# Shaping a nanobody interface with archease

The starting design was a 121-residue nanobody that sat against a loop and adjoining strands of the protein archease, using all three complementarity-determining regions (CDRs) and part of its framework.

Target sequence: MRWEETEHTADVGIRAYGQTAGELFANAAEGMFSLVADLDGVRPVGEVEVRVTADDAPSLLVKWLSDLLYLHETEHLLFRSFDVRIEGTSLQGKARGEAIDKERHELKLVIKAVTYHRLSVDLERGVAEIIFDI

Starting nanobody: QVQLVESGGGLVQAGDSLRLSCAASGLTVSKYLMGWFRQAPGREREFVASIWWSDGETYGTDSVKGRFAISRDNAKNTMYLQMNSLKPEDTAVYYCAARKITSGTNEFQYWGQGTQVTVSS

Structure prediction before any mutation:
């Protein structure tokens, strides 16, 4: 299992899994964008690169997801696949997808922000929990 | 000079299988996104499937998902499209295409001449 939606009363969140930190962060991004759109219709024909650093793993995850969300909002992109390499608290990621096409893409939720609310990253167990502001 | 040459098209009956090949020359395939497109008479050319040569990530559209599989053979610089459970709606000219991953556009730049696939009912 790469990710799953978690139960909440007013917000939306995911729990992501990975055997490595990079896999965990890639699966978290996939989970976030699966809330935004039906990714089956998103063609991975373009690629962007994201580079971030942070003081710890939870902050690194928030920066990673927030940068992708920013690109989605400003460049009008959807992403469906992710490759993440993490060394210490530095992250180099690639996200593949395409520009939003209102005729082909099924948009779902609008995510306003990645939050620190009940944020957890357990690299030894390979599990992260993230809640989004919608 | 980049050349993409398709082969393997033909006339088949519904339910049959075909494998298309695209032999690539004049390019370093690992620097390319490779794909298959098709165009039926009177219709626009449509995306069918893609493969990122460098890491092997594949994608196929919903209309062909589960029936077509894209793959590559690094030793032969050849991309394949395995087409199973063919339907009359799959009748088209099939094109292989390539785009350099460092280009400033997502448009495919190199195209083969196409191979005809005809599926009779």
């Amino acid at each position: 299992m790469r990710w799953e939606e978690t139960e909440h009363t007013a917000d939306v969140g995911i729990r992501a899994y990975g055997q490595t930190a990079g896999e965990l962060f890639a699966n978290a991004a996939e989970g976030m964008f699966s809330l935004v759109a039906d990714l089956d219709g998103v063609r991975p024909v373009g690629e962007v690169e994201v580079r971030v650093t942070a003081d710890d793993a939870p902050s690194l995850l928030v920066k990673w997801l927030s940068d992708l969300l920013y690109l989605h909002e400003t460049e009008h992109l959807l992403f469906r696949s992710f490759d993440v390499r993490i060394e210490g608290t530095s992250l180099q990621g690639k996200a593949r997808g395409e520009a939003i096409d209102k005729e082909r893409h099924e948009l779902k939720l609008v995510i306003k922000a990645v939050t620190y609310h009940r944020l957890s990253v357990d690299l030894e167990r390979g599990v992260a929990e993230i809640i989004f502001d919608i | 000079q980049v050349q993409l040459v398709e082969s393997g098209g033909g006339l088949v009956q519904a339910g049959d299988s075909l494998r298309l090949s695209c032999a690539a020359s004049g390019l370093t395939v690992s620097k390319y996104l490779m794909g298959w497109f098709r165009q039926a008479p009177g219709r626009e050319r449509e995306f069918v499937a893609s493969i990122w040569w460098s890491d092997g990530e594949t994608y196929g559209t919903d209309s062909v998902k589960g029936r077509f599989a894209i793959s590559r053979d690094n030793a032969k610089n050849t991309m394949y499209l395995q087409m199973n459970s063919l339907k009359p709606e799959d009748t088209a000219v099939y094109y292989c295409a390539a785009r350099k991953i460092t280009s400033g556009t997502n448009e495919f730049q190199y195209w083969g001449q196409g191979t005809q696939v005809t599926v009779s009912s």

Residues are numbered sequentially along each chain, without an antibody numbering scheme. All structures and binding outcomes here were computed, and none was measured.

The target's V45 lay against binder residues L33, F47, W52 and N106, and its backbone formed a hydrogen bond with the binder's R99. In CDR2, D55 and E57 made salt bridges with target R96, while Y59 lay along the target loop around P44. Framework residue K65 paired with target D40.

Each mutant was compared with the parent sequence, meaning the best design up to that point.

## The CDR loops around target V45

The T102K/G104F mutant was dropped, with weaker predicted binding. Neither CDR3 position had made steady contact before. K102 only grazed target E47, whereas F104 lay against target G46, E47, V48, L77, G97 and E98. Meanwhile, the binder's K65 lost its salt bridge. Added contact evidently did not guarantee improvement, although neither mutation could be blamed individually.

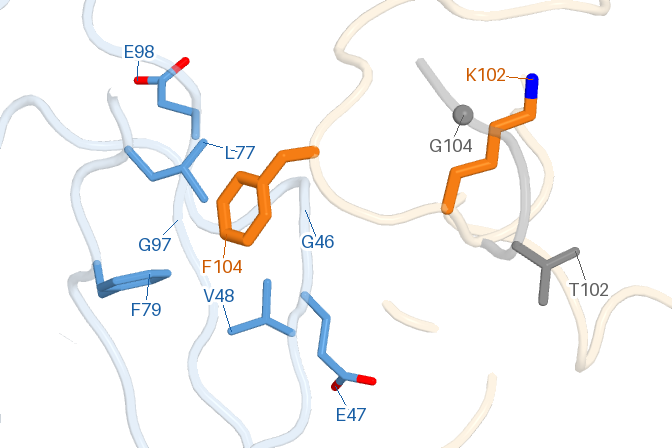
T102K/G104F near target E47, L77 and E98, with the old binder overlaid on the new pose, old side chains in gray, new ones in orange and target residues in blue. Throughout, dashed lines are the polar contacts of just the one model drawn; the text counts only contacts that most of the models share.

L33F/R99Q yielded a binder predicted to grip the target far less firmly than the parent sequence. L33 in CDR1 and R99 in CDR3 had both met target V45, but the mutant could not be placed with confidence. A ring may have crowded the site, or the shorter, neutral glutamine may have served the backbone hydrogen bond poorly.

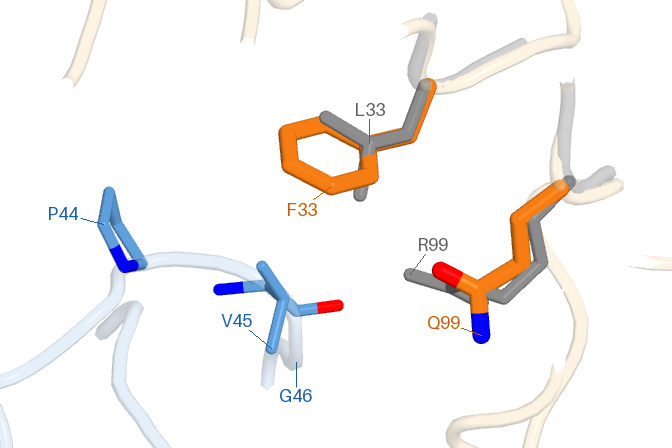
L33F/R99Q overlaid on the parent's pose beside target P44, V45 and G46.

L33V/R99K seemed to help predicted binding and became the parent sequence. V33 still touched target V45, and K99 kept the backbone hydrogen bond while also packing against that valine. Binder F108 joined this cluster, and binder N106 gained packing and a hydrogen bond to the backbone of target A99, although the K65 salt bridge disappeared. The smaller pair may have let CDR3 settle closer, but their separate contributions were unknown.

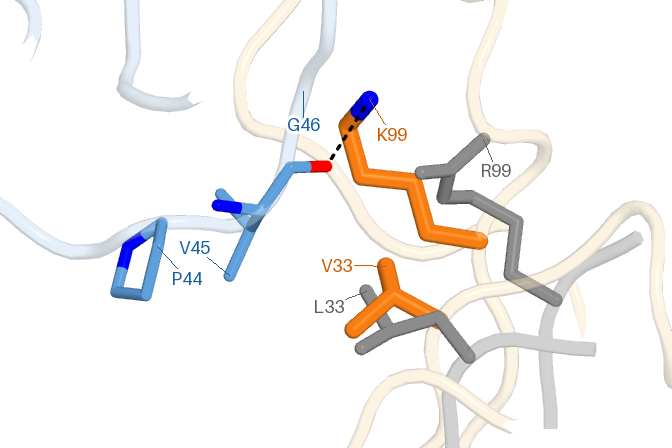
L33V/R99K beside target P44, V45 and G46.

## CDR2 and CDR3 along the target strand

With W52I, predicted binding improved, and the mutation was carried forward. The CDR2 tryptophan had hydrogen-bonded to the backbone of target P44 and covered P44 through E47 as well as R96. Isoleucine touched only P44 and R96, and binder K99 lost its packing on V45. However, binder E57 now met P44, and binder I101 packed against G46 and E47. Removing the large ring probably made room for CDR3 along the strand.

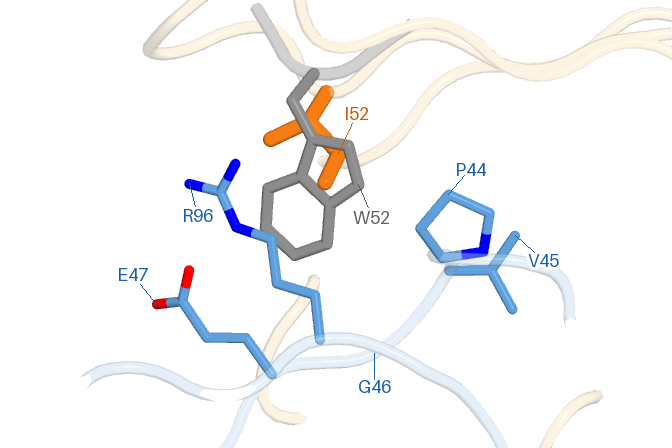
W52I with target P44, V45, G46, E47 and R96.

The I101S mutant was discarded, as it was predicted to bind far worse. In the parent sequence, I101 combined packing on target G46 and E47 with a backbone-to-backbone hydrogen bond to E47. Serine has the same backbone groups, yet no reliable complex emerged, suggesting that the nonpolar side chain helped hold this segment in place.

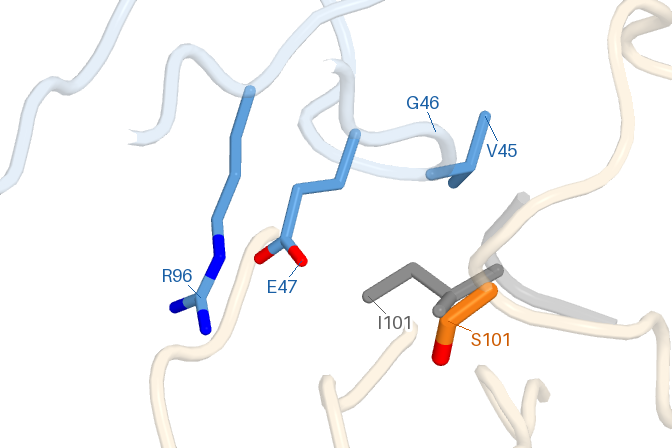
I101S overlaid on the parent's pose near target G46 and E47.

S103D gave a binder expected to hold the target more firmly, and it became the parent sequence. Neither serine nor aspartate at this CDR3 position touched the target steadily, so the contacts did not explain the gain.

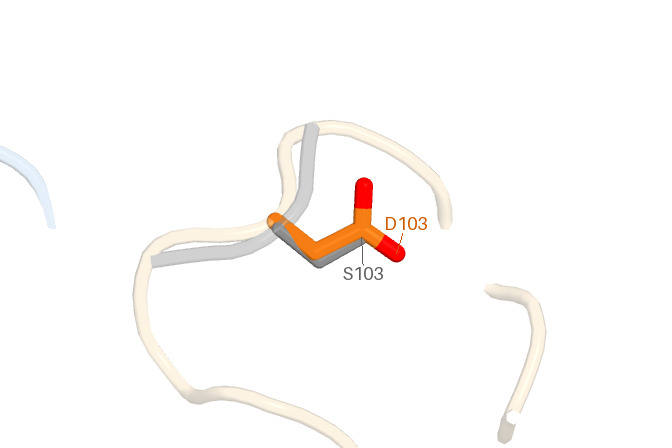
S103D, with no target residue near enough to be drawn.

N106D appeared to hurt predicted binding severely and was rejected. The CDR3 asparagine had packed on target A99 and hydrogen-bonded to its backbone. Aspartate retained the hydrogen bond but lay against target E98. Since the two side chains are almost the same size, repulsion between the neighboring negative charges was the likely cause.

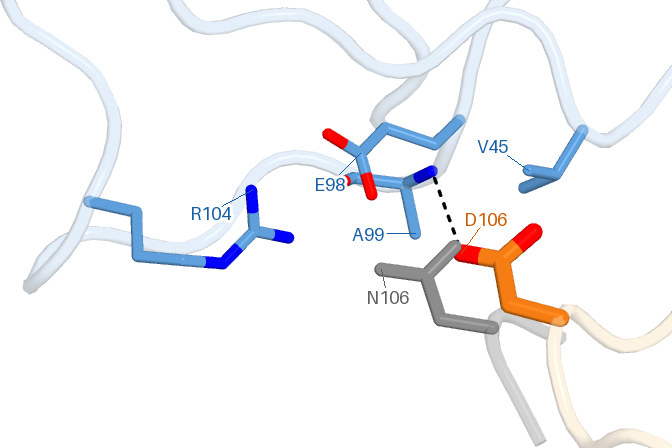
N106D near target V45, E98, A99 and R104.

In the case of K99W, predicted binding suffered greatly. The lysine had reached the backbone of target V45, whereas the tryptophan mutant had no dependable binding orientation. A broad, rigid ring probably could not substitute for a slender, flexible hydrogen-bond donor here.

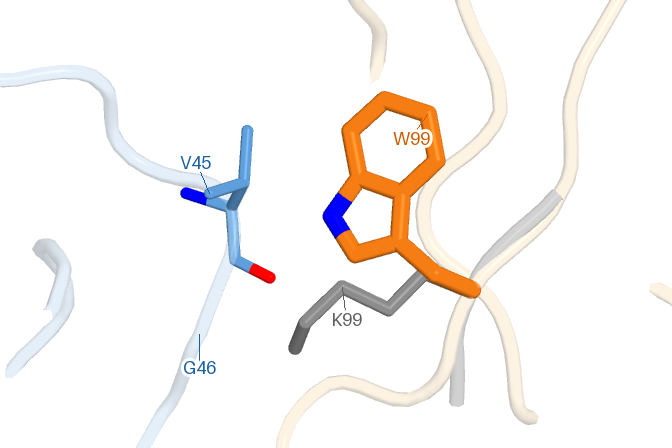
K99W overlaid on the parent's pose beside target V45 and G46.

## The target loop from D40 to V45

The Y59L mutant was set aside, with far poorer predicted binding. The CDR2 tyrosine had hydrogen-bonded to the backbone of target D40 and packed on V42, R43, P44 and R80. Leucine, which is shorter and has no hydroxyl, kept only R43 and P44. Hydrophobicity alone seemed insufficient.

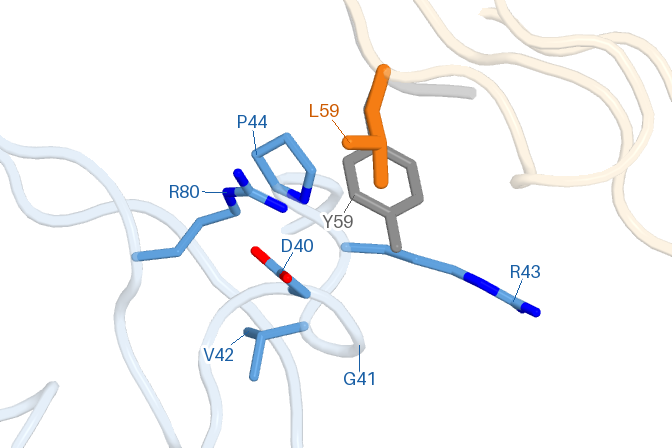
Y59L with target D40 through P44 and R80.

I52T produced a binder predicted to grip about as firmly as the parent sequence, which was retained. Threonine kept the contact with target R96 but lost that with P44. Both side chains are compact and branch near the backbone, so modest size may have mattered more here than touching the proline.

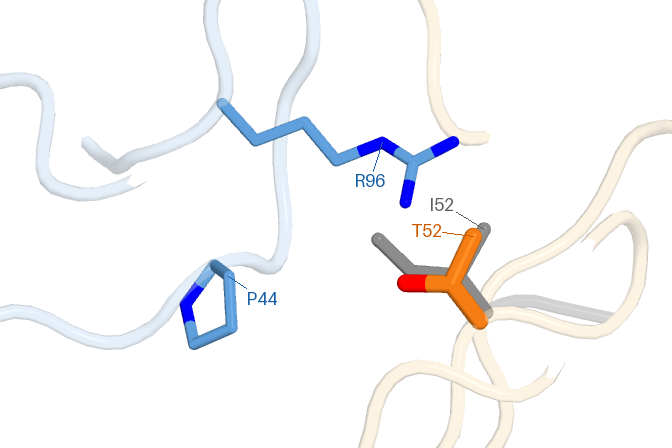
I52T beside target P44 and R96.

Y59M seemed to harm predicted binding and was not kept. Methionine preserved the tyrosine's packing on target V42, R43 and P44, but neither the R80 contact nor the D40 hydrogen bond. Its reach to V42 may explain why it fared less badly than leucine.

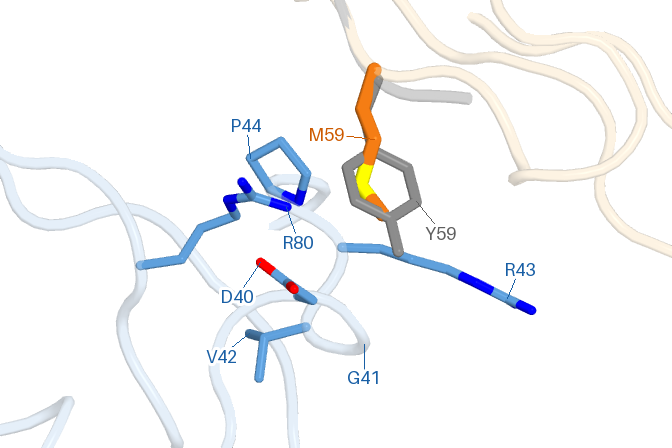
Y59M with target D40 through P44 and R80.

With F108L, predicted binding fell sharply. The CDR3 phenylalanine had rested against target V45, and the leucine mutant gave no trustworthy model of the complex. The ring may have been needed to complete the nonpolar enclosure around that valine, or to support the shape of CDR3.

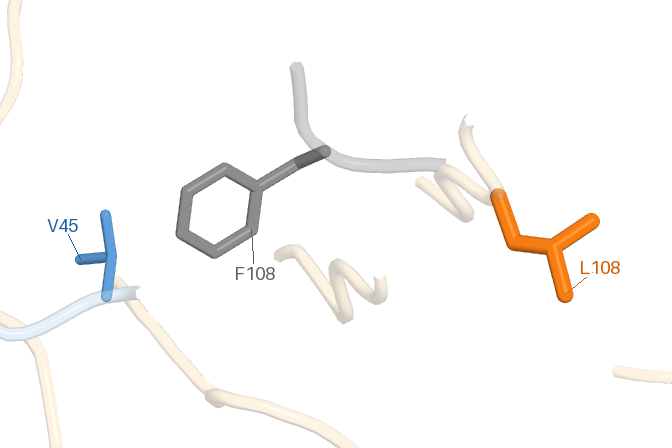
F108L overlaid on the parent's pose beside target V45.

The Y59V mutant was dropped, being predicted to bind much more weakly. Of the tyrosine's partners, valine reached only target R43 and P44, and binder F108 also lost contact with V45. Shortening this side chain thus appeared to disturb the fit beyond its own site.

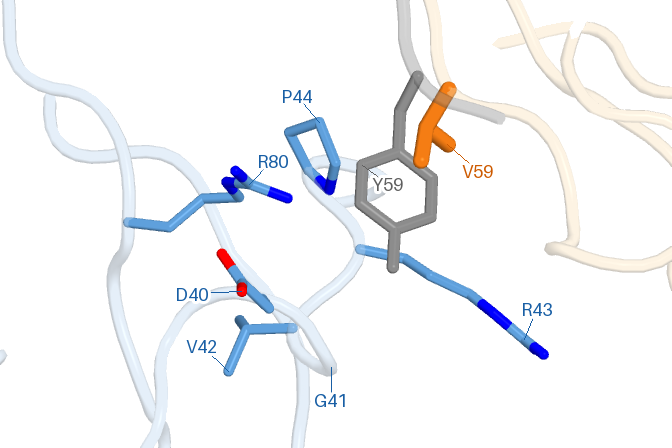
Y59V with target D40 through P44 and R80.

## The strand at E47 and its flanks

V33I/I101L yielded a binder expected to grip far less firmly, so the parent sequence stood. I33 still met target V45, and L101 preserved the packing on G46 and E47 and the backbone hydrogen bond. The losses lay elsewhere: binder I52 left target P44, Y59 left V42 and F108 left V45. Added bulk at 33 or altered branching at 101 may have shifted the binder, so even conservative mutations could have distant costs.

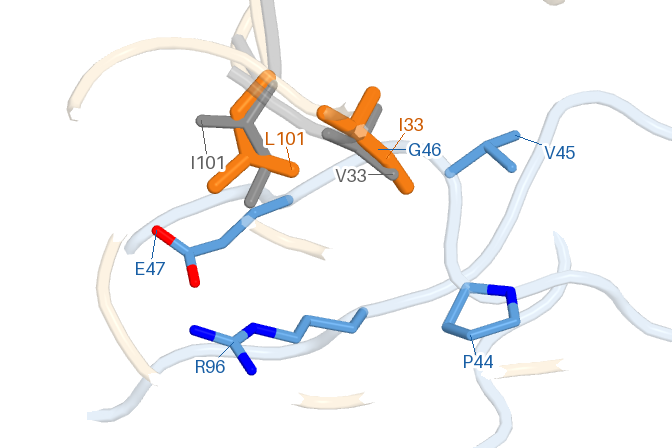
V33I/I101L with target P44 through E47 and R96.

D55Y appeared to weaken predicted binding and was rejected. The CDR2 aspartate had formed a salt bridge with target R96. Tyrosine packed on R96 and E47 and hydrogen-bonded to E47, but these gains apparently did not repay the lost charge pairing.

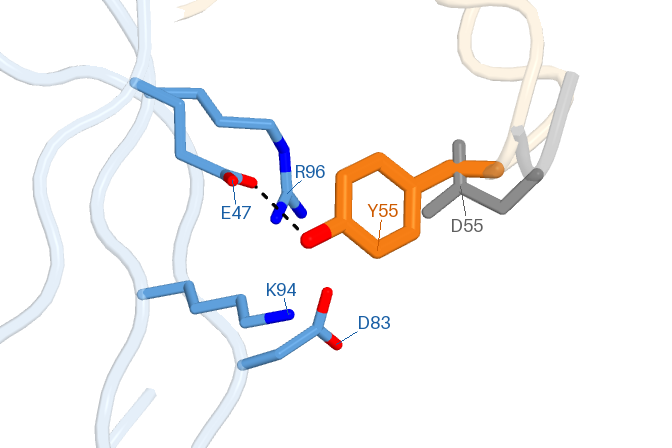
D55Y near target E47, D83, K94 and R96.

For Y59E/I101N, predicted binding suffered heavily. The mutations replaced both the ring along the target's D40–P44 stretch and the nonpolar side chain on G46 and E47, and the binder's placement became uncertain. Polar replacements probably supplied too little packing, although their effects could not be separated.

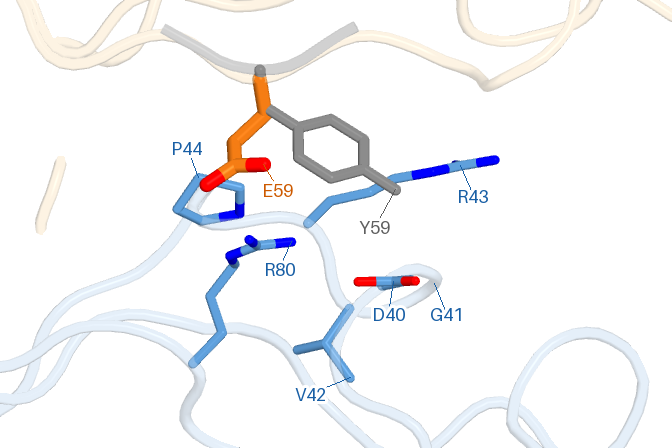
Y59E overlaid on the parent's pose near target D40 through P44 and R80.

The Y59T/I101A mutant was discarded, with much worse predicted binding and no convincing docked structure. Threonine has a hydroxyl but presumably lacked tyrosine's reach to target D40, while alanine offered little surface to G46 and E47. Either change, or both, could have been responsible.

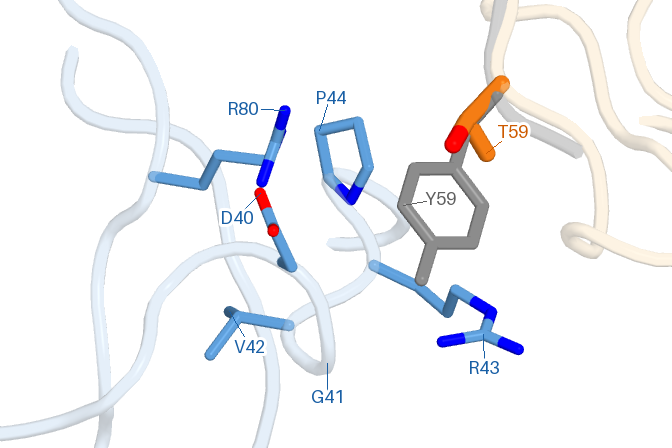
Y59T near target D40 through P44 and R80.

## What the archease surface favors

The best design carried L33V/W52I/R99K/S103D. Its interface was modelled with confidence, and it was predicted to bind far better than the starting nanobody.

Final nanobody: QVQLVESGGGLVQAGDSLRLSCAASGLTVSKYVMGWFRQAPGREREFVASIIWSDGETYGTDSVKGRFAISRDNAKNTMYLQMNSLKPEDTAVYYCAAKKITDGTNEFQYWGQGTQVTVSS

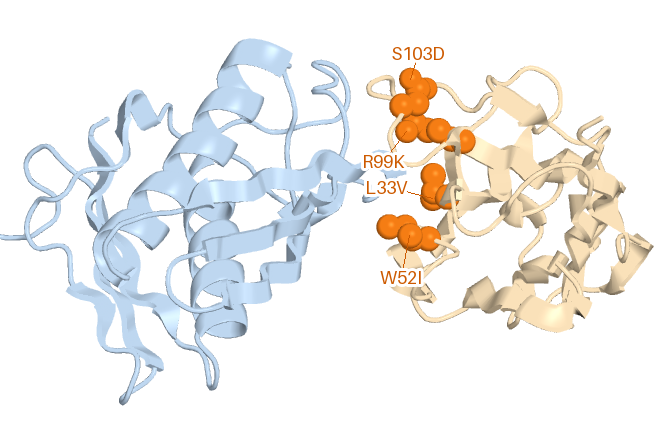
The final complex, with archease in pale blue, the nanobody in pale orange and side chains that differ from the start as orange spheres.

The predictions favored a close fit around target V45, provided by a small nonpolar residue at binder position 33, a slender lysine at 99 and a phenylalanine ring at 108. Along target G46 and E47, they favored isoleucine at binder position 101, with a compact isoleucine or threonine nearby at 52. Tyrosine at 59, spanning the target loop and reaching the D40 backbone, outperformed every replacement tried.

Charge preferences were local. Target R96 was paired with acidic binder residues at 55 and 57, though only 55 was tested, whereas binder position 106 did better as a neutral asparagine near target E98. Aspartate at 103 was favored for no visible reason. The predictions argued against a bulky ring at 52 or 99, shrinking 59, 101 or 108, placing an acid beside target E98, and trading the salt bridge at 55 for extra contact surface.